# Editing a minibinder against a Chromatiales UPF0102 protein

The target is the UPF0102 protein SAMN05216526_0707 from Chromatiales, or possibly one domain of it.

Target sequence: MNTKERGDQAERRALEFFIGRGWKPLTQQYRCRQGEIDLILQDADTLVFVEVRQRSRTSFGGPAESITATKIRRLWLAAQHYCQSIRWDGPCRFDVLTIDADQQLHWLPDAFEACA

Starting 72-residue binder: NRVEEARRRMIYEMERLRITISQARDQLERLRESGSSPEDVAKVIKKIIERLKKRATKVREAVEEVLEEASQ

The predicted pose of the binder on its target:
Amino acid sequence: MNTKERGDQAERRALEFFIGRGWKPLTQQYRCRQGEIDLILQDADTLVFVEVRQRSRTSFGGPAESITATKIRRLWLAAQHYCQSIRWDGPCRFDVLTIDADQQLHWLPDAFEACA
Amino acid sequence: NRVEEARRRMIYEMERLRITISQARDQLERLRESGSSPEDVAKVIKKIIERLKKRATKVREAVEEVLEEASQ
């Protein structure tokens, strides 16, 4: 399974996880000049942007597990672009969903402070 | 089990704090490089402190839960 196929599978797993929690799926792989958001869903009145990550069994808390402040800035710029495109002025947040080597899901809600 | 669940939550809260610290360092770096007014600088620093306090409280609560469950 190549990198693209693994990424697509991980995003499908994440999507199923959140749909199972009653969230409404809106967009996948949203792209703009600033970057890309893996998943965009709605939980009640809140717009939730999700970064989907995969980890190897031995990578816990290591550099590959860290999301840089630069990447977070680009993610929030892309999120703002999406909000403008649908004229969203309600609450929103960024979550992280990590899938480990054992295929276990680790959900980190409200992971990133809003900043640009 | 309950101890393991509490430990997982502690690890999640610690990761959130680490990310918040990284964001704060980046914000302070950009602020130092800008020509922002003293009032704007003070507002940014105040928000950073508030966010850090909030995350530190979450970590403390998670650690207390692990200790409480481990005493069972």

The site spans a target helix bearing Ala69, Ile72 and Arg73, and a strand and loop running from His106 to Ala114. The binder's first helix lies across both, while its second meets the acidic target residues Asp110 and Glu113.

All structures are computed, and every binding outcome is a prediction drawn from them rather than a measurement. Each mutant is built on the baseline, the best design so far, and edited positions always belong to the binder.

## 1. Position 30

The first mutant has phenylalanine in place of Arg30, which rests against target Arg73 despite their like charges. Its predicted grip loosens, and the baseline stands. No reliable pose emerges, so it is unclear why removing the repulsion fails to help.

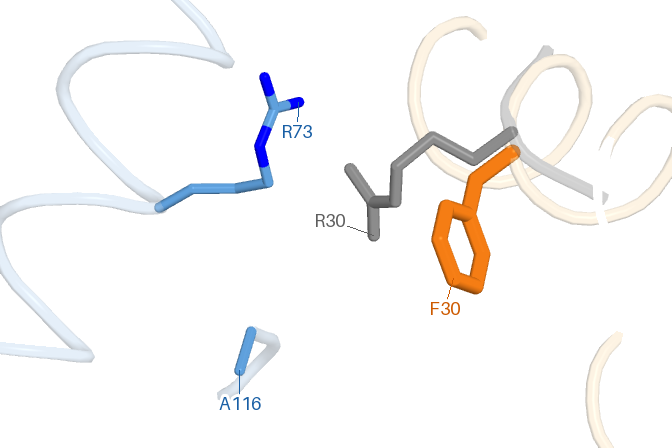
Phenylalanine (orange) in place of Arg30 (gray), laid onto the earlier pose, with target Arg73 and Ala116 (blue). Here and below, any dashes link polar atoms that lie close in one sampled model; the text goes by what most predictions agree on, which may be fewer bonds.

## 2. Positions 22 and 26

Aspartate replaces Ser22, which grazes target Ala69, and glutamate replaces Asp26, which touches Ala69 and forms a salt bridge with target Arg73. The edits impair predicted binding and are dropped. The pose is uncertain, though a charge beside nonpolar Ala69 may be costly.

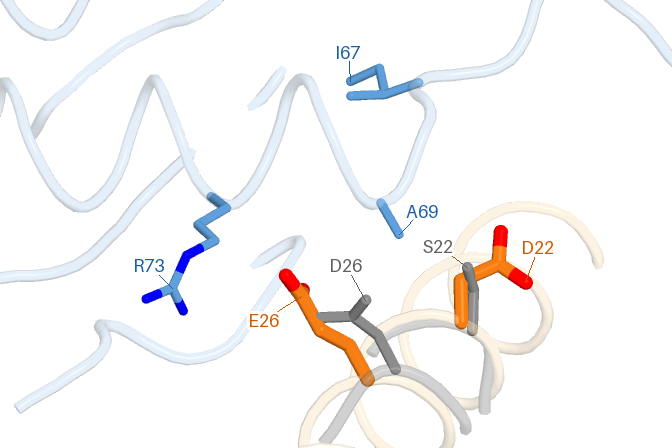
Asp22 and Glu26 with target Ile67, Ala69 and Arg73.

## 3. Positions 15 and 19

This mutant has isoleucine in place of Glu15, which contacts target Leu108, and leucine in place of Ile19, which contacts target Phe112. Predicted binding comes out stronger, and both edits are kept. The partners are unchanged. Isoleucine plausibly suits greasy Leu108 better than a carboxylate does, but leucine's shape may also contribute.

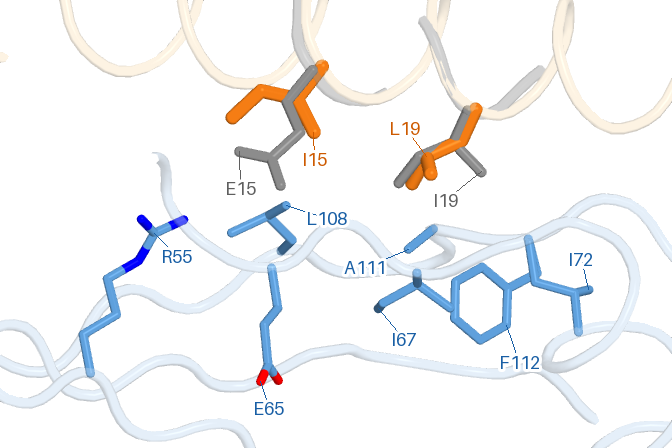
Ile15 and Leu19 with target residues including Leu108 and Phe112.

## 4. Position 27

Methionine replaces Gln27, which has no lasting target contact. The predicted verdict is a gain, and the edit is kept. Met27 makes no steady contact either, but binder Thr20 gains a hydrogen bond to target Glu113, suggesting an indirect effect.

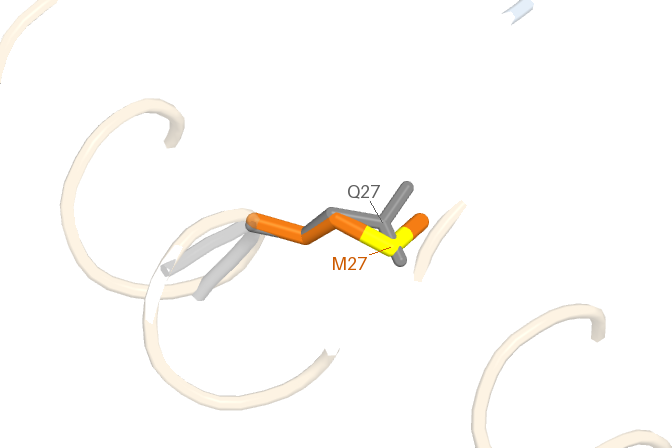
Methionine in place of Gln27, with no target residue close enough to draw.

## 5. Positions 22 and 30

Leucine replaces Ser22, at the edge of target Ala69, and glutamine replaces Arg30, against target Arg73. Computed binding is greatly weakened, and neither edit is retained. Without a dependable pose, the loss cannot be traced to either.

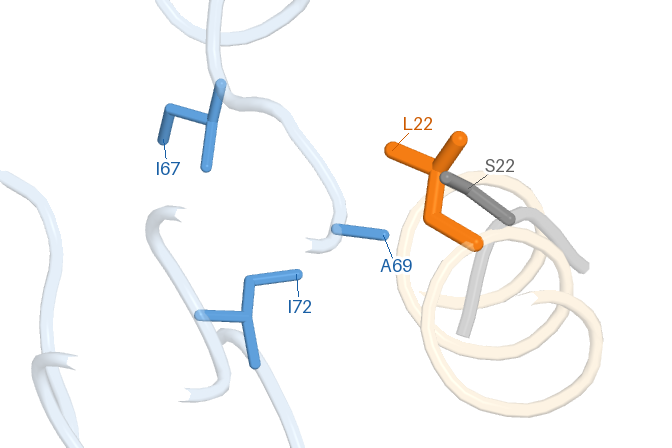
Leucine in place of Ser22, with target Ile67, Ala69 and Ile72.

## 6. Positions 14, 20 and 51

Leucine replaces Met14, which has no steady target contact, and serine replaces Thr20, which hydrogen-bonds to target Glu113. Phenylalanine replaces Arg51, which forms a salt bridge with Glu113 and bonds to the target's Ala114 backbone. The modelled grip tightens, and all three edits join the baseline.

Leu14 stays off the interface, Ser20 keeps the hydrogen bond, and Phe51 lies against Glu113. Binder Lys54 now supplies the salt bridge and binder Lys47 the backbone bond. This handover may add a packing ring at little polar cost, though no edit is isolated.

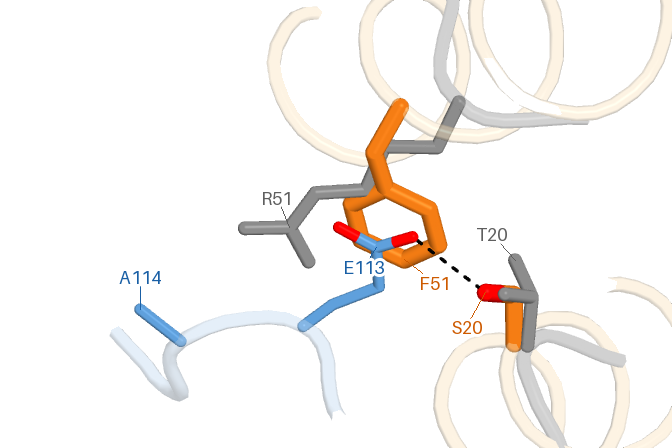
Phe51 and Ser20 with target Glu113 and Ala114.

## 7. Positions 26 and 30

This mutant has glutamate in place of Asp26 and alanine in place of Arg30, both neighbours of target Arg73. The edits severely impair predicted binding and are discarded. Glu26 keeps the salt bridge, but Ala30 loses contact, and binder Ser20 and Lys47 lose their hydrogen bonds to the target. Lost packing or a shift caused by the longer acid could be responsible.

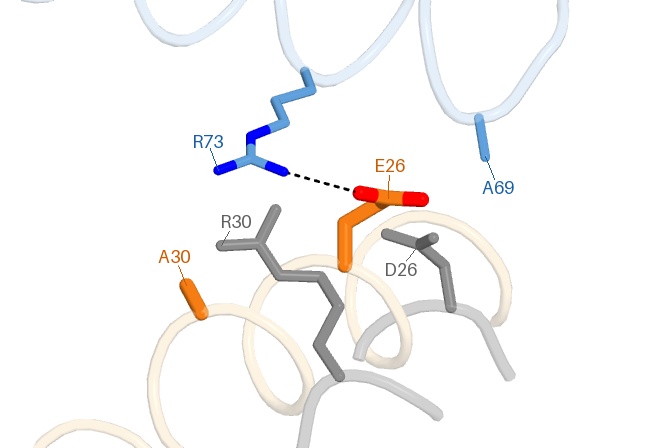
Glu26 and Ala30 with target Ala69 and Arg73.

## 8. Position 32

Lysine replaces Arg32, which lacks a steady target contact. Predicted binding comes out about equal, and the baseline is unchanged. Lys32 also stays clear and preserves the charge, which probably explains the tolerance.

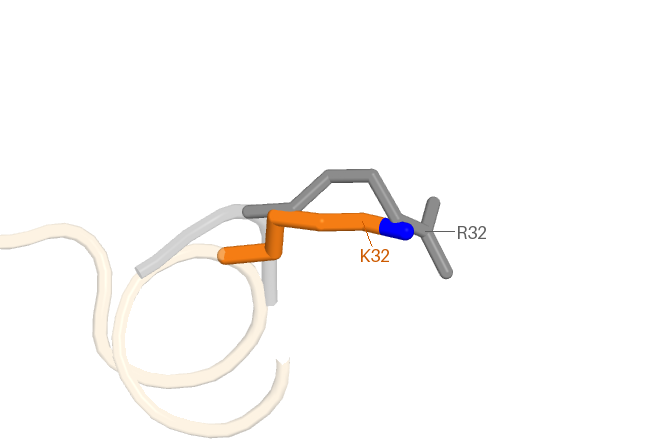
Lysine in place of Arg32, with no target residue close enough to draw.

## 9. Positions 15 and 51

Threonine replaces Ile15, now against target Glu65, and methionine replaces Phe51, against target Glu113. The computed verdict is a large loss, and both are dropped. The model finds no convincing pose. Losing nonpolar bulk at 15, the flat ring at 51, or both may be the cause.

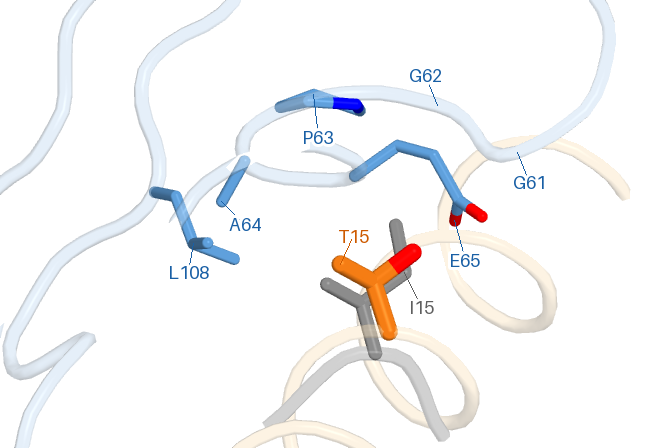
Threonine in place of Ile15, with target residues including Ala64, Glu65 and Leu108.

## 10. Positions 16 and 19

Methionine replaces Arg16, which lies on target Leu108 and bonds to the target's Pro109 backbone. Isoleucine replaces Leu19, against target Phe112. Predicted binding is much weaker, so the baseline holds. The pose is unreliable, but methionine cannot donate a side-chain hydrogen bond, and isoleucine's earlier branch may fit less well.

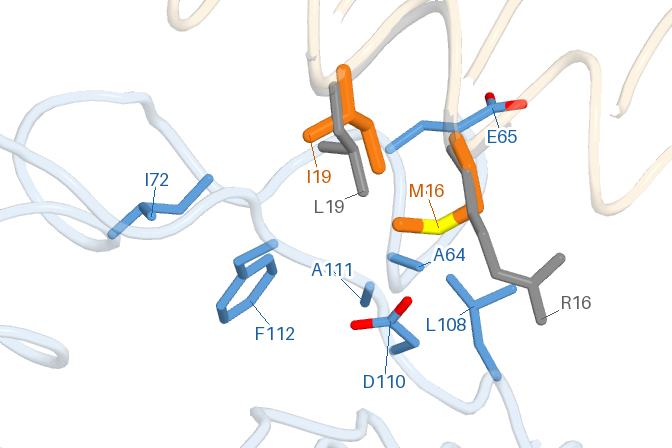
Ile19 and Met16 laid onto the earlier pose, with target residues including Leu108 and Phe112.

## 11. Positions 20 and 23

Histidine replaces Ser20, which bonds to target Glu113. Tyrosine replaces Gln23, which touches target Ile72 and bonds to the Glu113 backbone. The predicted grip loosens sharply, and the mutant is set aside. No trustworthy pose results, possibly because the rings crowd a space suited to slimmer polar groups.

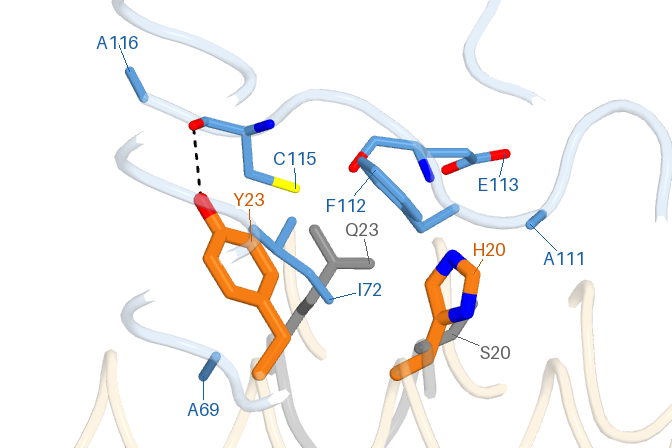
Tyr23 and His20 with target residues including Ile72, Phe112 and Glu113.

## 12. Positions 12, 16 and 51

Arginine replaces Tyr12 and lysine replaces Arg16, both on target Leu108, while threonine replaces Phe51, on target Glu113. Together they greatly impair modelled binding and are dropped. Each new residue keeps its predecessor's contacts, including the backbone bond from position 16, but binder Ser20 loses its bond to Glu113 and binder Gln23 its packing there. Removing the ring may unsettle that patch, though the other edits could contribute.

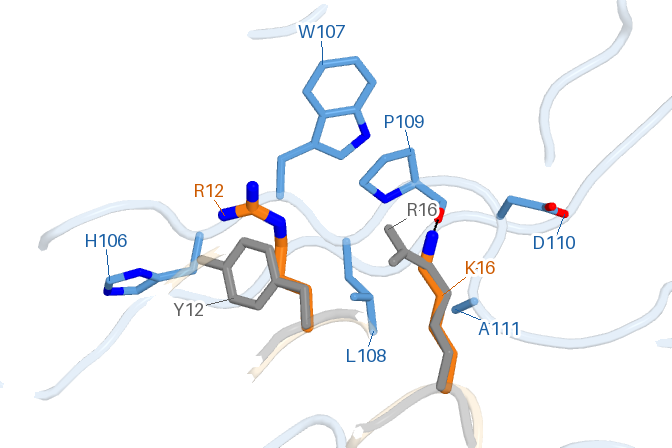
Lys16 and Arg12 with the target segment from His106 to Ala111.

## 13. Positions 19 and 47

This mutant has threonine in place of Leu19, against target Phe112, and leucine in place of Lys47, which bonds to the target's Ala114 backbone. Predicted binding comes out weaker, and neither is kept. Thr19 still meets Phe112, Leu47 loses contact, and binder Arg18 trades a salt bridge with target Glu65 for a hydrogen bond to target Ser66. A smaller, polar residue probably covers Phe112 less well, and the lost bonds may add to the cost.

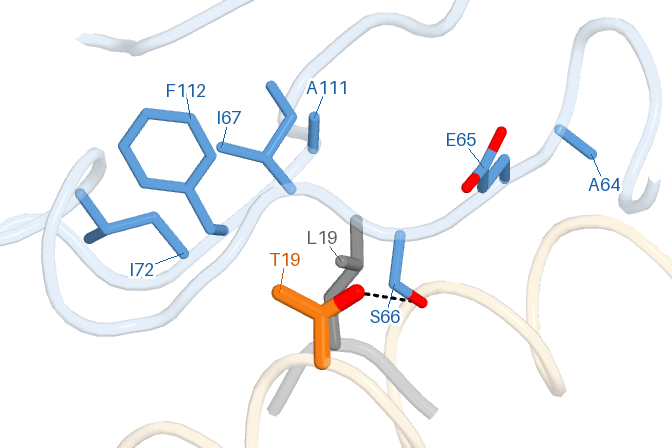
Threonine in place of Leu19, with target residues including Ile67, Ile72 and Phe112.

## 14. Position 51

Asparagine alone replaces Phe51, which lies against target Glu113. The predicted verdict is a large loss, and phenylalanine stays. No firm pose is found, but this isolated edit suggests that a small polar amide cannot substitute for the ring's broad surface.

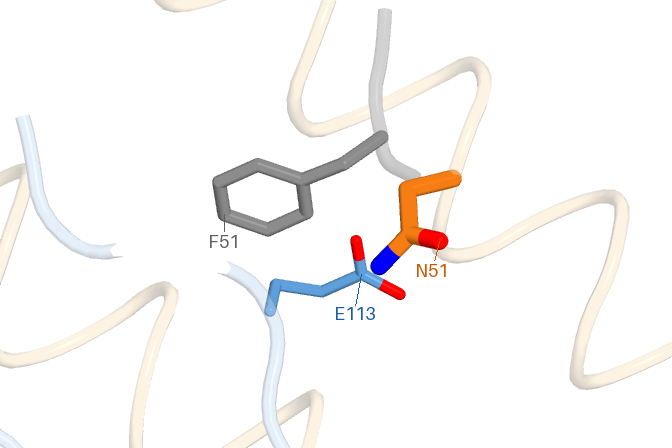
Asparagine in place of Phe51, with target Glu113.

## 15. Positions 22 and 54

Threonine replaces Ser22, which skims target Ala69, and glutamate replaces Lys54, the salt-bridge partner of target Glu113. Computed binding is weakened, and the baseline remains. Thr22 settles against Ala69, but Glu54 loses contact and binder Lys47 loses its backbone bond. Reversing the charge near an acidic loop likely outweighs the added packing.

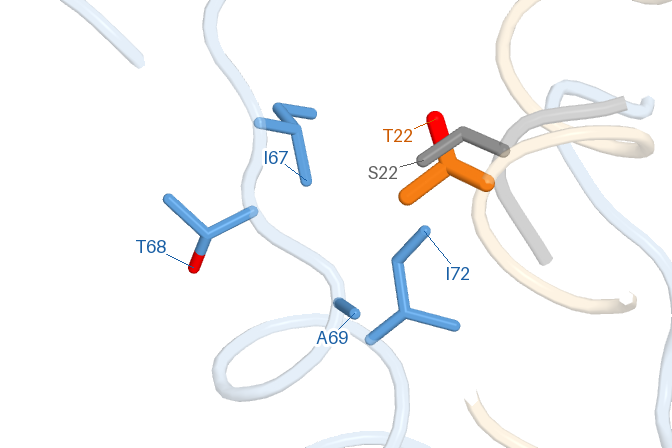
Threonine in place of Ser22, with target Ile67, Thr68, Ala69 and Ile72.

## 16. Positions 12 and 22

This mutant has aspartate in place of Tyr12, on target Leu108, and leucine in place of Ser22, marginally touching target Ala69. The predicted grip tightens, and both edits are carried forward.

Asp12 still touches Leu108, while Leu22 reaches both Ala69 and target Ile72. Binder Ile15, Arg16 and Leu19 gain packing on target Leu108, Ala111 and Ile67, respectively. Binder Ser20 and Lys47 lose their hydrogen bonds, and binder Asp26 leaves Ala69. Broader nonpolar contact seems to compensate, but leucine also appears in the unsuccessful mutant 5, so any benefit may depend on context.

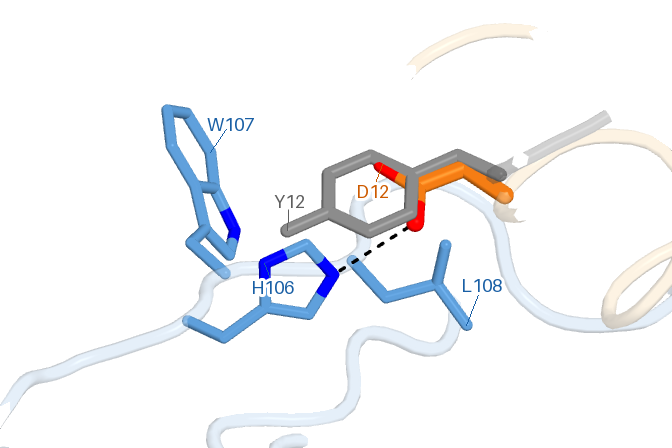
Aspartate in place of Tyr12, with target His106, Trp107 and Leu108.

## 17. Positions 51 and 55

Tryptophan replaces Phe51, on target Glu113. Tyrosine replaces Arg55, which forms salt bridges with target Asp110 and Glu113 and bonds to the Asp110 backbone. The edits strongly impair predicted binding and are discarded. Trp51 additionally reaches target Cys115, and Tyr55 hydrogen-bonds to Glu113, but position 55 loses its salt bridges and backbone bond. A neutral ring is probably a poor substitute for arginine here.

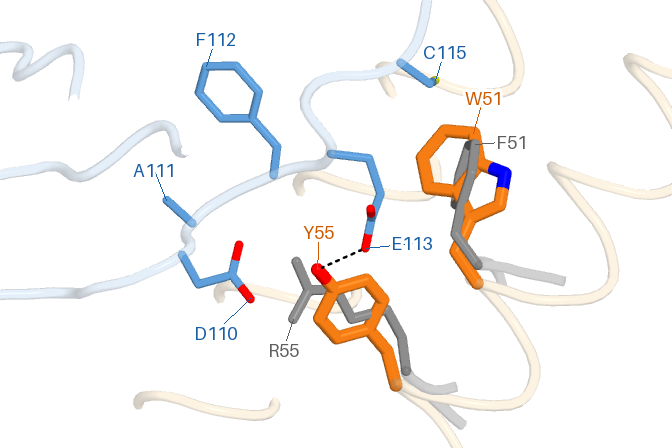
Tyr55 and Trp51 with target residues including Asp110, Glu113 and Cys115.

## 18. Positions 30 and 48

Glutamine replaces Arg30, against target Arg73, and valine replaces Ile48, which has no steady target contact. Predicted binding comes out about equal, and the baseline is retained. Val48 stays off the target, and Gln30 keeps the packing without the repulsion, suggesting that charge here matters little. Leu22 and Gln30 coexist in this mutant, so the pair is not inherently incompatible, despite mutant 5.

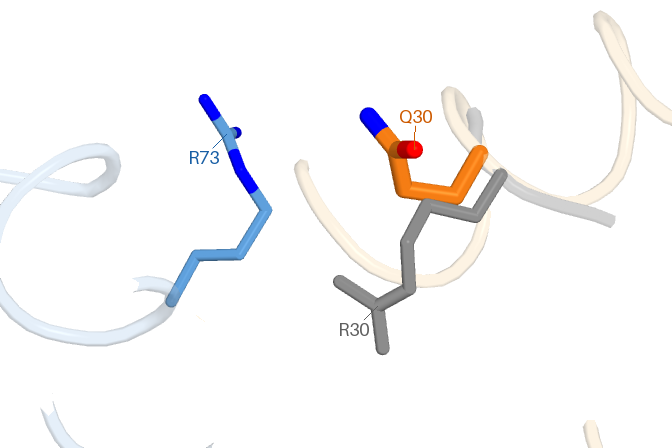
Glutamine in place of Arg30, with target Arg73.

## 19. Positions 22 and 51

Alanine replaces Leu22, against target Ala69 and Ile72, and tyrosine replaces Phe51, against target Glu113. The modelled verdict is a loss, and both are dropped. Ala22 no longer reaches Ile72, and binder Leu19 leaves target Ile67. Tyr51 adds a bond to the Glu113 backbone, but binder Lys54 and Arg55 lose their salt bridges to that residue. Thinner packing and disturbed charge pairing may both contribute.

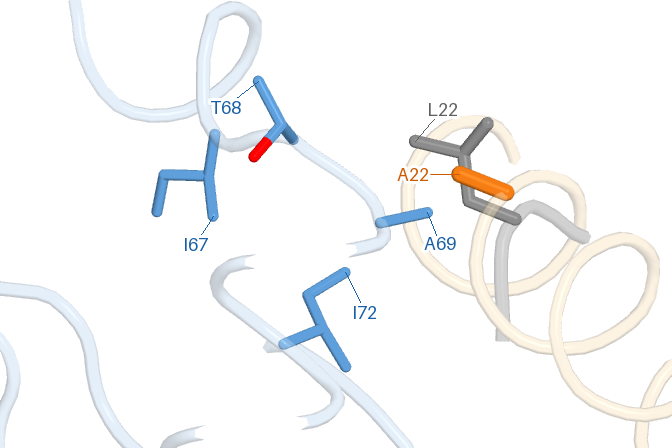
Alanine in place of Leu22, with target Ile67, Thr68, Ala69 and Ile72.

## The final design

The best design is mutant 16, which has a confidently modelled interface and is predicted to bind far better than the start. Its edits are Asp12, Leu14, Ile15, Leu19, Ser20, Leu22, Met27 and Phe51.

Final sequence: NRVEEARRRMIDELIRLRLSILQARDMLERLRESGSSPEDVAKVIKKIIEFLKKRATKVREAVEEVLEEASQ

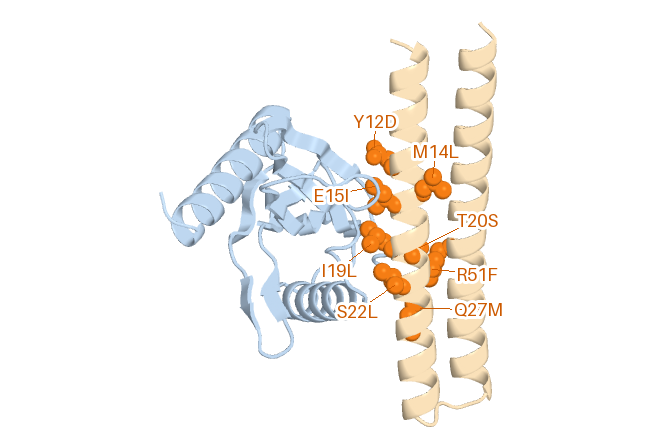
The final complex, with the target pale blue, the binder pale orange and side chains that differ from the start as orange spheres.

## What the target wants

The predictions favor aliphatic side chains along the binder's first helix. Ile15 covers target Ala64 and Leu108, Leu19 covers target Ile67, Ile72, Ala111 and Phe112, and Leu22 covers target Ala69 and Ile72. Hydrogen-bonding side chains complete this face, with binder Arg16 engaging the target backbone at Pro109 and Asp110, and binder Gln23 at Glu113. Beside target Arg73, the favored designs keep Asp26 and either arginine or glutamine at 30.

On the second helix, the predictions favor phenylalanine at 51 against target Glu113, with positive Lys54 and Arg55 serving the acidic patch of Asp110 and Glu113.

They disfavor threonine at 15 or 19, rings at 20 and 23, phenylalanine or alanine at 30, and loss of positive charge at 54 or 55. Every mutant that replaces Phe51 also fares worse. Most of these preferences rest on combined edits, and only phenylalanine at 30 and asparagine at 51 are shown individually to weaken predicted binding.